The target was prefoldin subunit 1 from Rhodosorus marinus, part of a chaperone that helps newly made proteins fold. Its site lay along two helical stretches, and the binder was a 112-residue nanobody.

Target sequence: MSKLDKATVDQVMELGNRVNEIRRHLSQITMQLQNAERERAIARLSLNHLDQLPETTNTFKPVGKMFVLEDKEGLKQQLNESMKQSAEDSAAKASLRDQFVAKLKENEAQVEELTAQLQKQSDGSSSK

Starting nanobody: EVQLVESGGGLVQAGGSLRLSCVASGIIDDSTIMAWYRQPPGNERDWVATIAGSILLYADSVKGRFTVSRDNAKNTLYLQMNSLEPEDTATYYCWDGNRSIWGQGTLVTVSS

Structure prediction before any mutation:
């Protein structure tokens, strides 16, 4: 028969699966936050460039793979609104990242504790 | 393109229960991170609960009273709210974290 407590082994496996799931979500959130910050940085550079153009300059905005005529102030307004929405979304995702980090640490500590219990069982020494 | 529509808000007495729904116009699945937020009158939007696959997370102020769940076949996110308190009064928003989409909100008012 097994020397190890089946209930504890099952708990370790289940927590391990949850830790892996949390890590996948955390990696995804982190990437999305980085991409959003990069996009906001590009938007800031675009706003700076637009400010340097004469007021009468016709400008074009990208629409998919095409460009359409847009006046300078219309483009600035669209960039500012996009940046504001992006920042609000990033704040929500940063909060979510912190939630997952806290949960990850909690579950990792539980896995470590249960694994130590299993090691005591395997060493032939039980102190339950 | 995907839209989220909350429903189920209303007036309820303290100690009561209410179930909020959020229907997505697109497919949601276990890889979709969904959450509930709330905005009390005159205050900033606060996080309430998150569901991501098998992971459920709750703000301390709602633990034990609120339950988040999801029905992927109906593209619907739920928030079961029990033991409601006047400080739970807020507009509740559904959020799709992958698509960065918010719903329009549904008002919950808890009277003493």
């Amino acid at each position: 028969m097994s020397k190890l407590d089946k209930a504890t082994v099952d708990q370790v496996m289940e927590l391990g699966n949850r830790v892996n799931e949390i890590r996948r979500h955390l990696s995804q959130i982190t990437m999305q936050l980085q991409n959003a910050e990069r996009e906001r940085a590009i938007a800031r550079l675009s706003l700076n460039h637009l400010d340097q153009l004469p007021e009468t300059t016709n400008t074009f905005k990208p629409v998919g793979k095409m460009f359409v005529l847009e006046d300078k102030e219309g483009l600035k307004q669209q960039l500012n609104e996009s940046m504001k929405q992006s920042a609000e979304d990033s704040a929500a995702k940063a909060s979510l990242r912190d939630q997952f980090v806290a949960k990850l640490k909690e579950n990792e500590a539980q896995v470590e504790e249960l694994t130590a219990q299993l090691q005591k069982q395997s060493d032939g020494s039980s102190s339950k | 393109e995907v839209q989220l529509v909350e429903s189920g808000g209303g007036l309820v007495q303290a100690g009561g229960s209410l179930r909020l729904s959020c229907v997505a116009s697109g497919i949601i699945d276990d890889s979709t991170i969904m959450a509930w937020y709330r905005q009390p009158p005159g205050n900033e939007r606060d996080w309430v609960a998150t569901i991501a696959g098998s992971i459920l997370l709750y703000a301390d102020s709602v633990k034990g009273r609120f339950t988040v769940s999801r029905d992927n076949a109906k593209n619907t996110l739920y928030l079961q709210m029990n033991s409601l308190e006047p400080e739970d009064t807020a507009t509740y928003y559904c959020w799709d974290g992958n698509r960065s989409i918010w719903g329009q909100g549904t008002l919950v008012t808890v009277s003493s």

Residues are numbered sequentially along each chain, without an antibody scheme. All structures and binding outcomes here were model predictions, and none was measured in an assay.

On the target, one stretch presented Glu21, His25 and Ile29, and the other Ala92, Lys93, Leu96, Gln99 and Phe100. The nanobody's CDR1 and CDR2 spanned both, while CDR3 and several framework residues lay mainly against the second. Each trial modified the baseline, the best design up to that point.

## Trial 1: G53T and N98H

With G53T in CDR2 and N98H in CDR3, the nanobody was predicted to bind worse. Both original residues had only grazed the target. The new Thr53 hydrogen-bonded to target Glu21, and His98 to target Gln28 and Gln32. However, binder Ser54 lost its backbone bond to Glu21 and binder Ile55 left target Arg18, which may have outweighed those gains. Neither swap was kept.

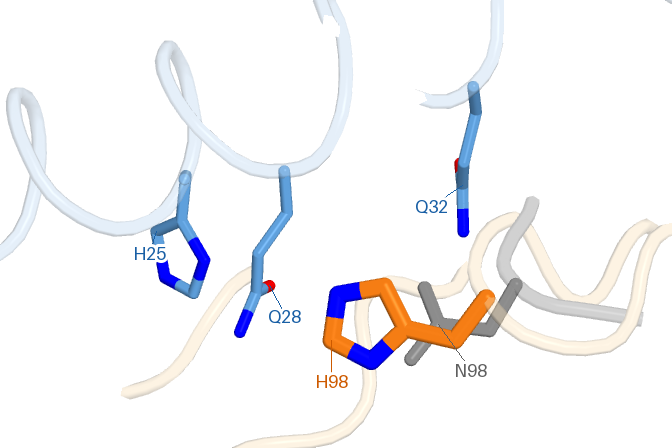
N98H is shown near target His25, Gln28 and Gln32, with the old side chain gray, the new one orange and target residues blue. Throughout, dashed lines are the polar contacts of just the one model drawn; the discussion ignores those that don't recur across predictions.

## Trial 2: I33L and S54Q

Pairing I33L in CDR1 with S54Q in CDR2 was computed to be unfavorable. Originally, binder Ile33 packed against target His25, Ile29 and Leu96, while binder Ser54 hydrogen-bonded to target Glu21 through backbone and side chain. The model could not place the variant reliably, so there were no new contacts to interpret. The baseline stood.

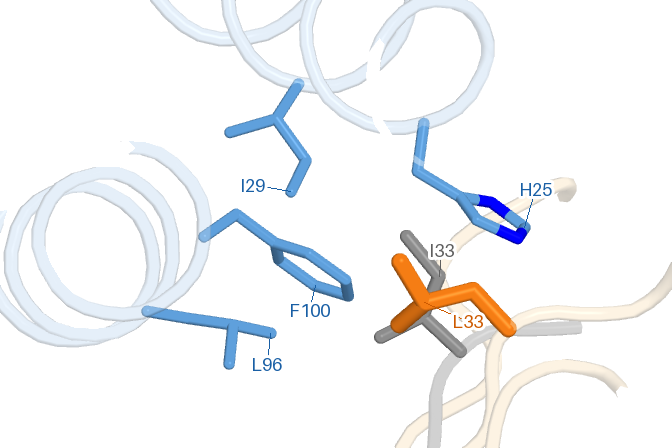
I33L is shown with target His25, Ile29, Leu96 and Phe100.

## Trial 3: T50I and L57F

The CDR2 swaps T50I and L57F made the design less likely to bind, by the model, and were dropped. Binder Phe57 covered target Gln99, Phe100 and Lys103, as leucine had. Binder Ile50 still touched target Leu96 but, lacking threonine's hydroxyl, lost the hydrogen bond to Gln99. That was a plausible cost, though the pair could not be separated here.

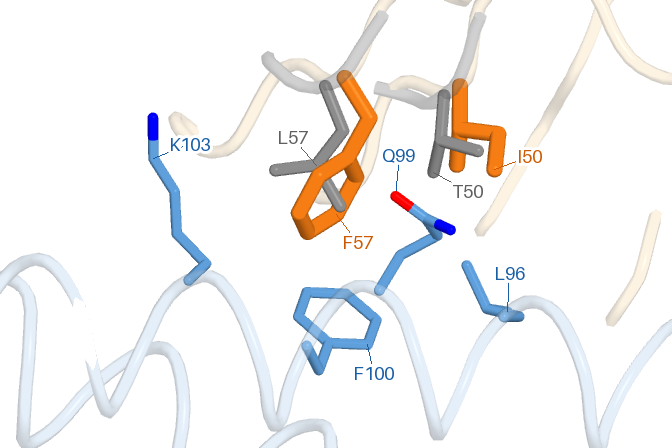
L57F and T50I are shown with target Leu96, Gln99, Phe100 and Lys103.

## Trial 4: I33L

Alone, I33L was predicted to be harmless, leaving the baseline unchanged. Binder Leu33 retained target His25 and Ile29 and traded Leu96 for Phe100, one hydrophobic partner for another. This pointed to S54Q, alone or in combination, as the problem in trial 2. Glutamine may have been too long for serine's place beside target Glu21.

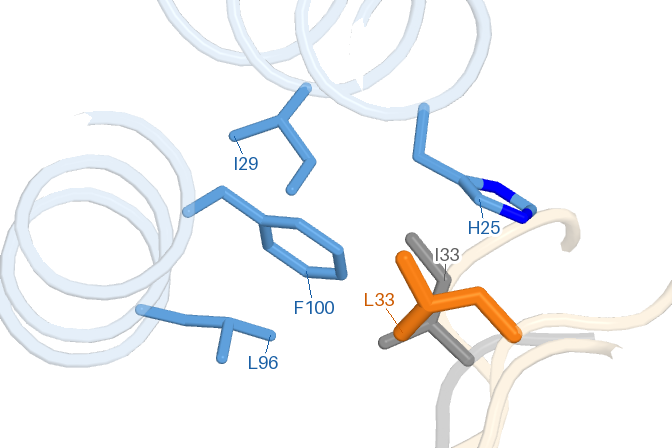
I33L is shown among target His25, Ile29, Leu96 and Phe100.

## Trial 5: D29S, W95F and N98H

Together, D29S in CDR1 and W95F and N98H in CDR3 were predicted to be helpful. Binder position 29 had no stable contact before or after. Binder Phe95 preserved tryptophan's packing against target Ala92, Lys93 and Leu96. Where asparagine had made glancing contact, binder His98 rested on and hydrogen-bonded to target Gln28, as a polar ring can. No single swap could be credited, and all three entered the baseline.

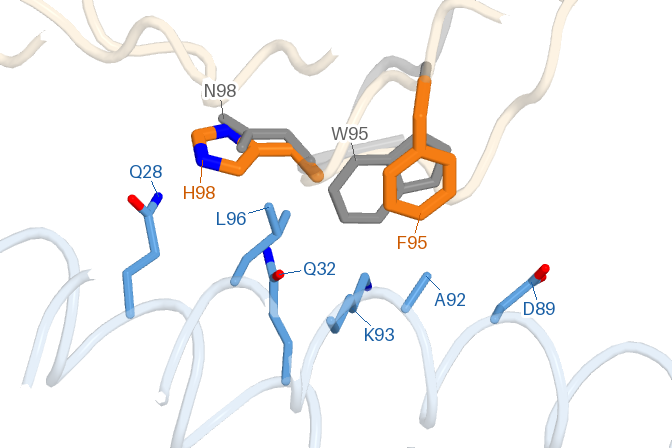
W95F and N98H are shown with target Gln28, Gln32, Asp89, Ala92, Lys93 and Leu96.

## Trial 6: L57I and H98R

Combining L57I with H98R left predicted binding about the same, and neither was adopted. Binder Ile57 kept leucine's partners. Binder Arg98 gave up histidine's contacts with target Gln28 and made a backbone bond to target Gln32, while binder Thr50 bonded to target Gln99. These exchanges may have balanced out.

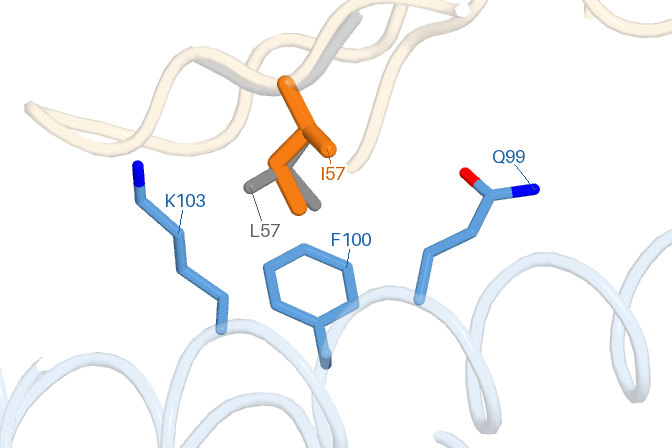
L57I is shown beside target Gln99, Phe100 and Lys103.

## Trial 7: F95I

The single swap F95I was computed to be strongly unfavorable and was discarded. Binder Phe95 had lain against target Ala92, Lys93 and Leu96, but isoleucine held no lasting contact, and binder Trp102 also left Ala92. Hydrophobicity alone seemed insufficient: the shorter, branched side chain probably lacked the ring's reach.

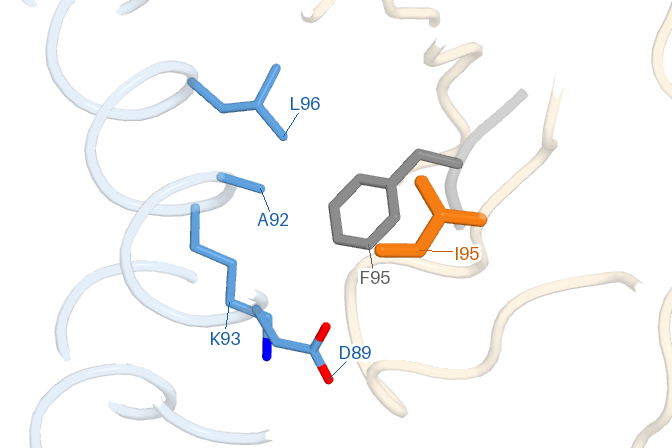
F95I is shown with target Asp89, Ala92, Lys93 and Leu96.

## Trial 8: L57F

By the model, L57F alone made binding neither more nor less likely, so the baseline remained. Binder Phe57 met target Gln99, Phe100 and Lys103 just as leucine did, suggesting room for several hydrophobic shapes. This also cast suspicion on T50I in trial 3, although the baseline had since changed.

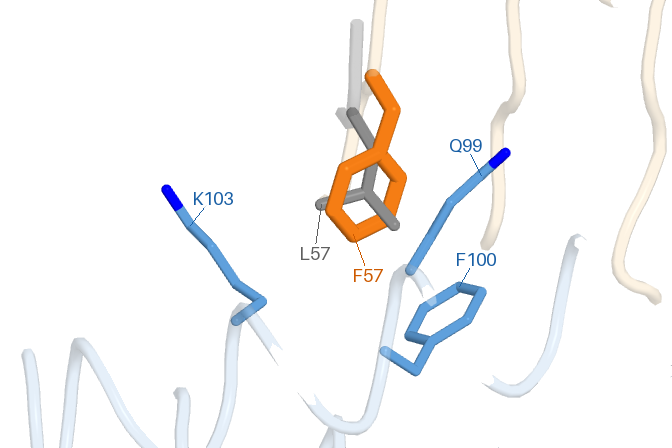
L57F is shown against target Gln99, Phe100 and Lys103.

## Trial 9: F95W and H98N

Restoring the original residues with F95W and H98N gave a design predicted to bind worse. Binder Trp95 had the same partners as phenylalanine, but Asn98 lost target Gln28 and only brushed Gln32. Hydrogen bonds from binder Gly97 to target Lys93 and binder Trp102 to target Asp89 also disappeared. Phe95 and His98 therefore seemed useful as a pair, and both stayed.

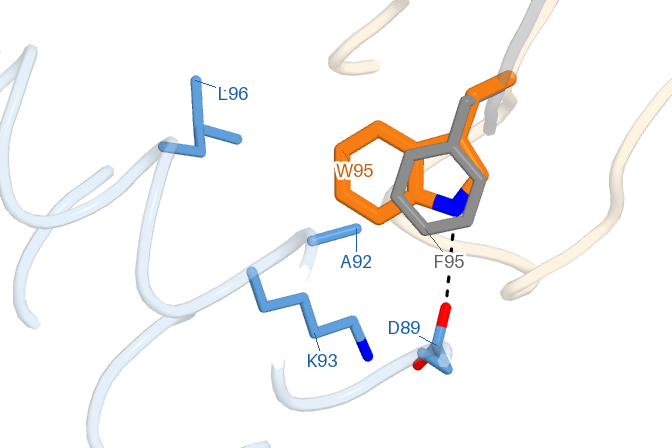
F95W is shown with target Asp89, Ala92, Lys93 and Leu96.

## Trial 10: I33L

On this baseline, I33L was predicted to bind better and was carried forward. Binder Leu33 touched target His25, Ile29 and Phe100, as isoleucine had, and binder Ala52 lost contact with Phe100, so the contacts did not explain the gain. The contrast with trial 4 suggested that a swap's value can depend on the rest of the design.

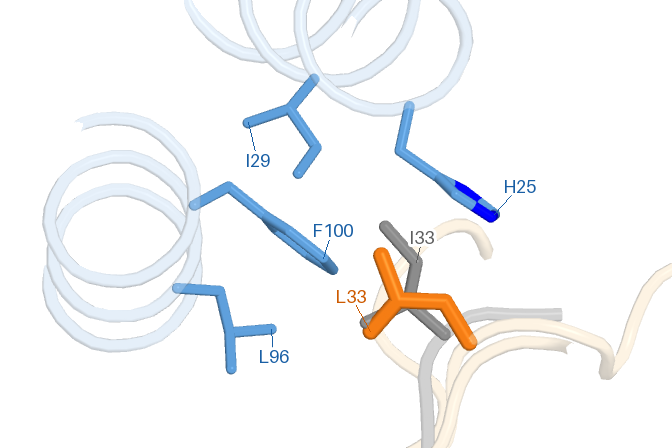
I33L is shown next to target His25, Ile29, Leu96 and Phe100.

## Trial 11: I55K, H98Y and S100K

The set I55K, H98Y and S100K made the nanobody much less likely to bind, by the model, and was rejected. No dependable pose emerged. In the baseline, binder Ile55 packed against target Glu21, Ile22 and Phe100, binder His98 bonded to target His25, Gln28 and Gln32, and binder Ser100 to target Lys93. Placing lysines by a hydrophobic patch and by another lysine could have been costly, but neither effect was isolated.

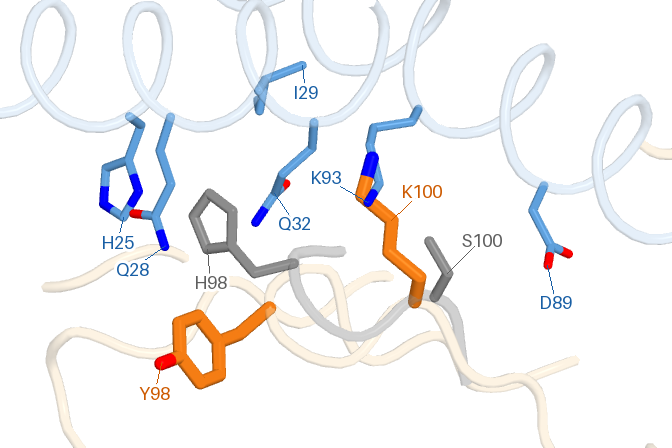
H98Y and S100K, laid onto the earlier design's pose, are shown with target His25, Gln28, Ile29, Gln32, Asp89 and Lys93.

## Trial 12: T32I

T32I in CDR1 was predicted to be very harmful and was not kept. Neither threonine nor isoleucine engaged the target steadily. Yet in CDR3, Phe95 lost its packing on target Ala92, His98 on target Gln28 and Ser100 on target Asp89. The effect was presumably indirect, perhaps through the way the loops were held.

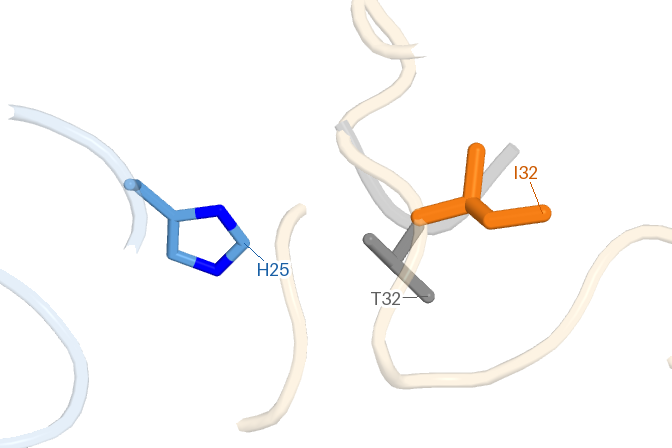
T32I is shown with target His25.

## Trial 13: G53T and G97V

G53T with G97V was computed to be favorable, and both joined the baseline. Binder Val97 kept glycine's backbone bond to target Lys93 and added packing against target Ile29 and Leu96, plausibly filling a hydrophobic gap between the helices. Binder Thr53 made a backbone bond to target Glu21, which glycine had only skimmed, and binder Ser54 reached target Arg18. Some packing was lost elsewhere, and the swaps' separate contributions remained unknown.

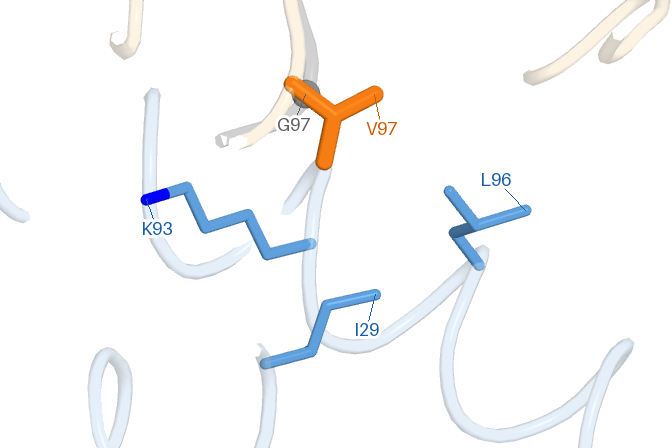
G97V is shown with target Ile29, Lys93 and Leu96.

## Trial 14: L33D, F95Y and S100H

A variant carrying L33D, F95Y and S100H was predicted to bind far worse and was set aside. Binder Asp33 bonded to target His25 but lost leucine's packing on target Phe100, a poor neighbor for a charge. Binder Tyr95 only grazed target Lys93, where phenylalanine had packed, while binder His100 kept serine's bond to it. Weaker packing was a likely cause, though binder Thr53 and Ser54 also lost backbone bonds to target Glu21 and Arg18.

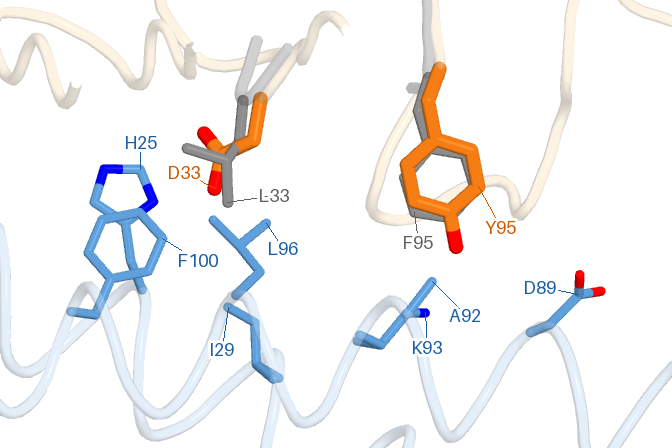
L33D and F95Y are shown with target His25, Ile29, Asp89, Ala92, Lys93, Leu96 and Phe100.

## Trial 15: S31T, F95L and S100K

The model rated S31T, F95L and S100K together as highly unfavorable, and the baseline held. Binder position 31 remained at the fringe of target His25. Binder Leu95 lost phenylalanine's contact with target Lys93, echoing trial 7. Binder Lys100 touched Lys93 without serine's hydrogen bond, bringing like charges together. Either of these last two changes could have contributed.

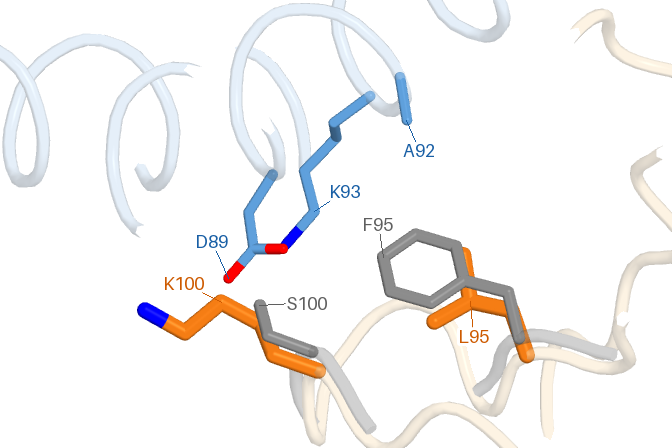
S100K and F95L are shown with target Asp89, Ala92 and Lys93.

## Trial 16: T53I

T53I was predicted to be harmless but was no improvement, so threonine stayed. Binder Ile53 made the same backbone bond to target Glu21, which suggested that the hydroxyl was dispensable.

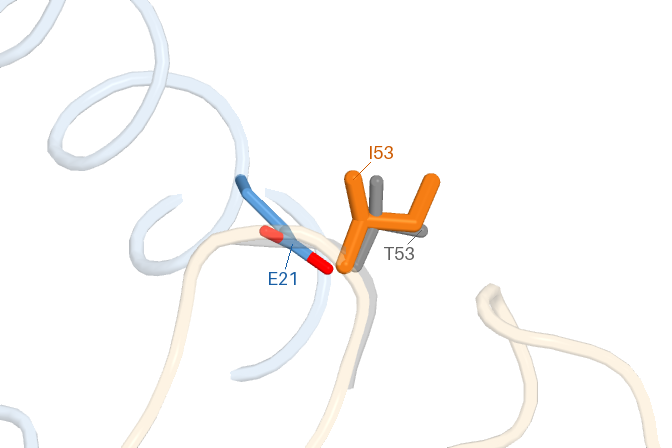
T53I is shown beside target Glu21.

## The resulting design

The best design came from trial 13 and carried D29S, I33L, G53T, W95F, G97V and N98H. It was predicted to bind far better than the start, with a confidently modelled interface.

Final nanobody: EVQLVESGGGLVQAGGSLRLSCVASGIISDSTLMAWYRQPPGNERDWVATIATSILLYADSVKGRFTVSRDNAKNTLYLQMNSLEPEDTATYYCFDVHRSIWGQGTLVTVSS

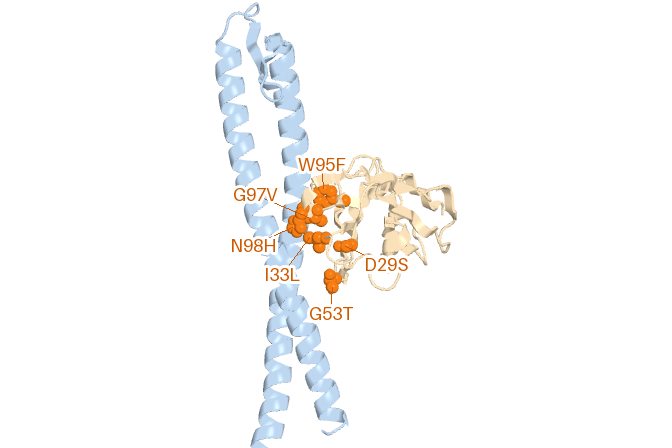
The whole final complex is shown with the target pale blue, the binder pale orange and side chains that differ from the start as orange spheres.

The predictions favored hydrophobic cover for target Ile22, Ile29, Leu96 and Phe100. On the binder, this came from Leu33, Trp47, Thr50, Ile55, Val97 and position 57, where leucine, isoleucine and phenylalanine all appeared acceptable. Binder position 95 did best with phenylalanine beside target Lys93.

Around that core, the predictions favored neutral hydrogen-bonding groups. Binder Ser54 met target Arg18 and Glu21, binder His98 met target His25, Gln28 and Gln32, and binder Ser100 met target Lys93. In the framework, Tyr37 and Trp102 held target Ala92 and Asp89.

The clearest swaps to avoid were isoleucine at binder position 95 or 32, although the latter lay off the interface. Tested only in combinations, charges at binder positions 33, 55 or 100, glutamine at 54, isoleucine at 50, and leucine or tyrosine at 95 were also disfavored by the predictions, with less certainty.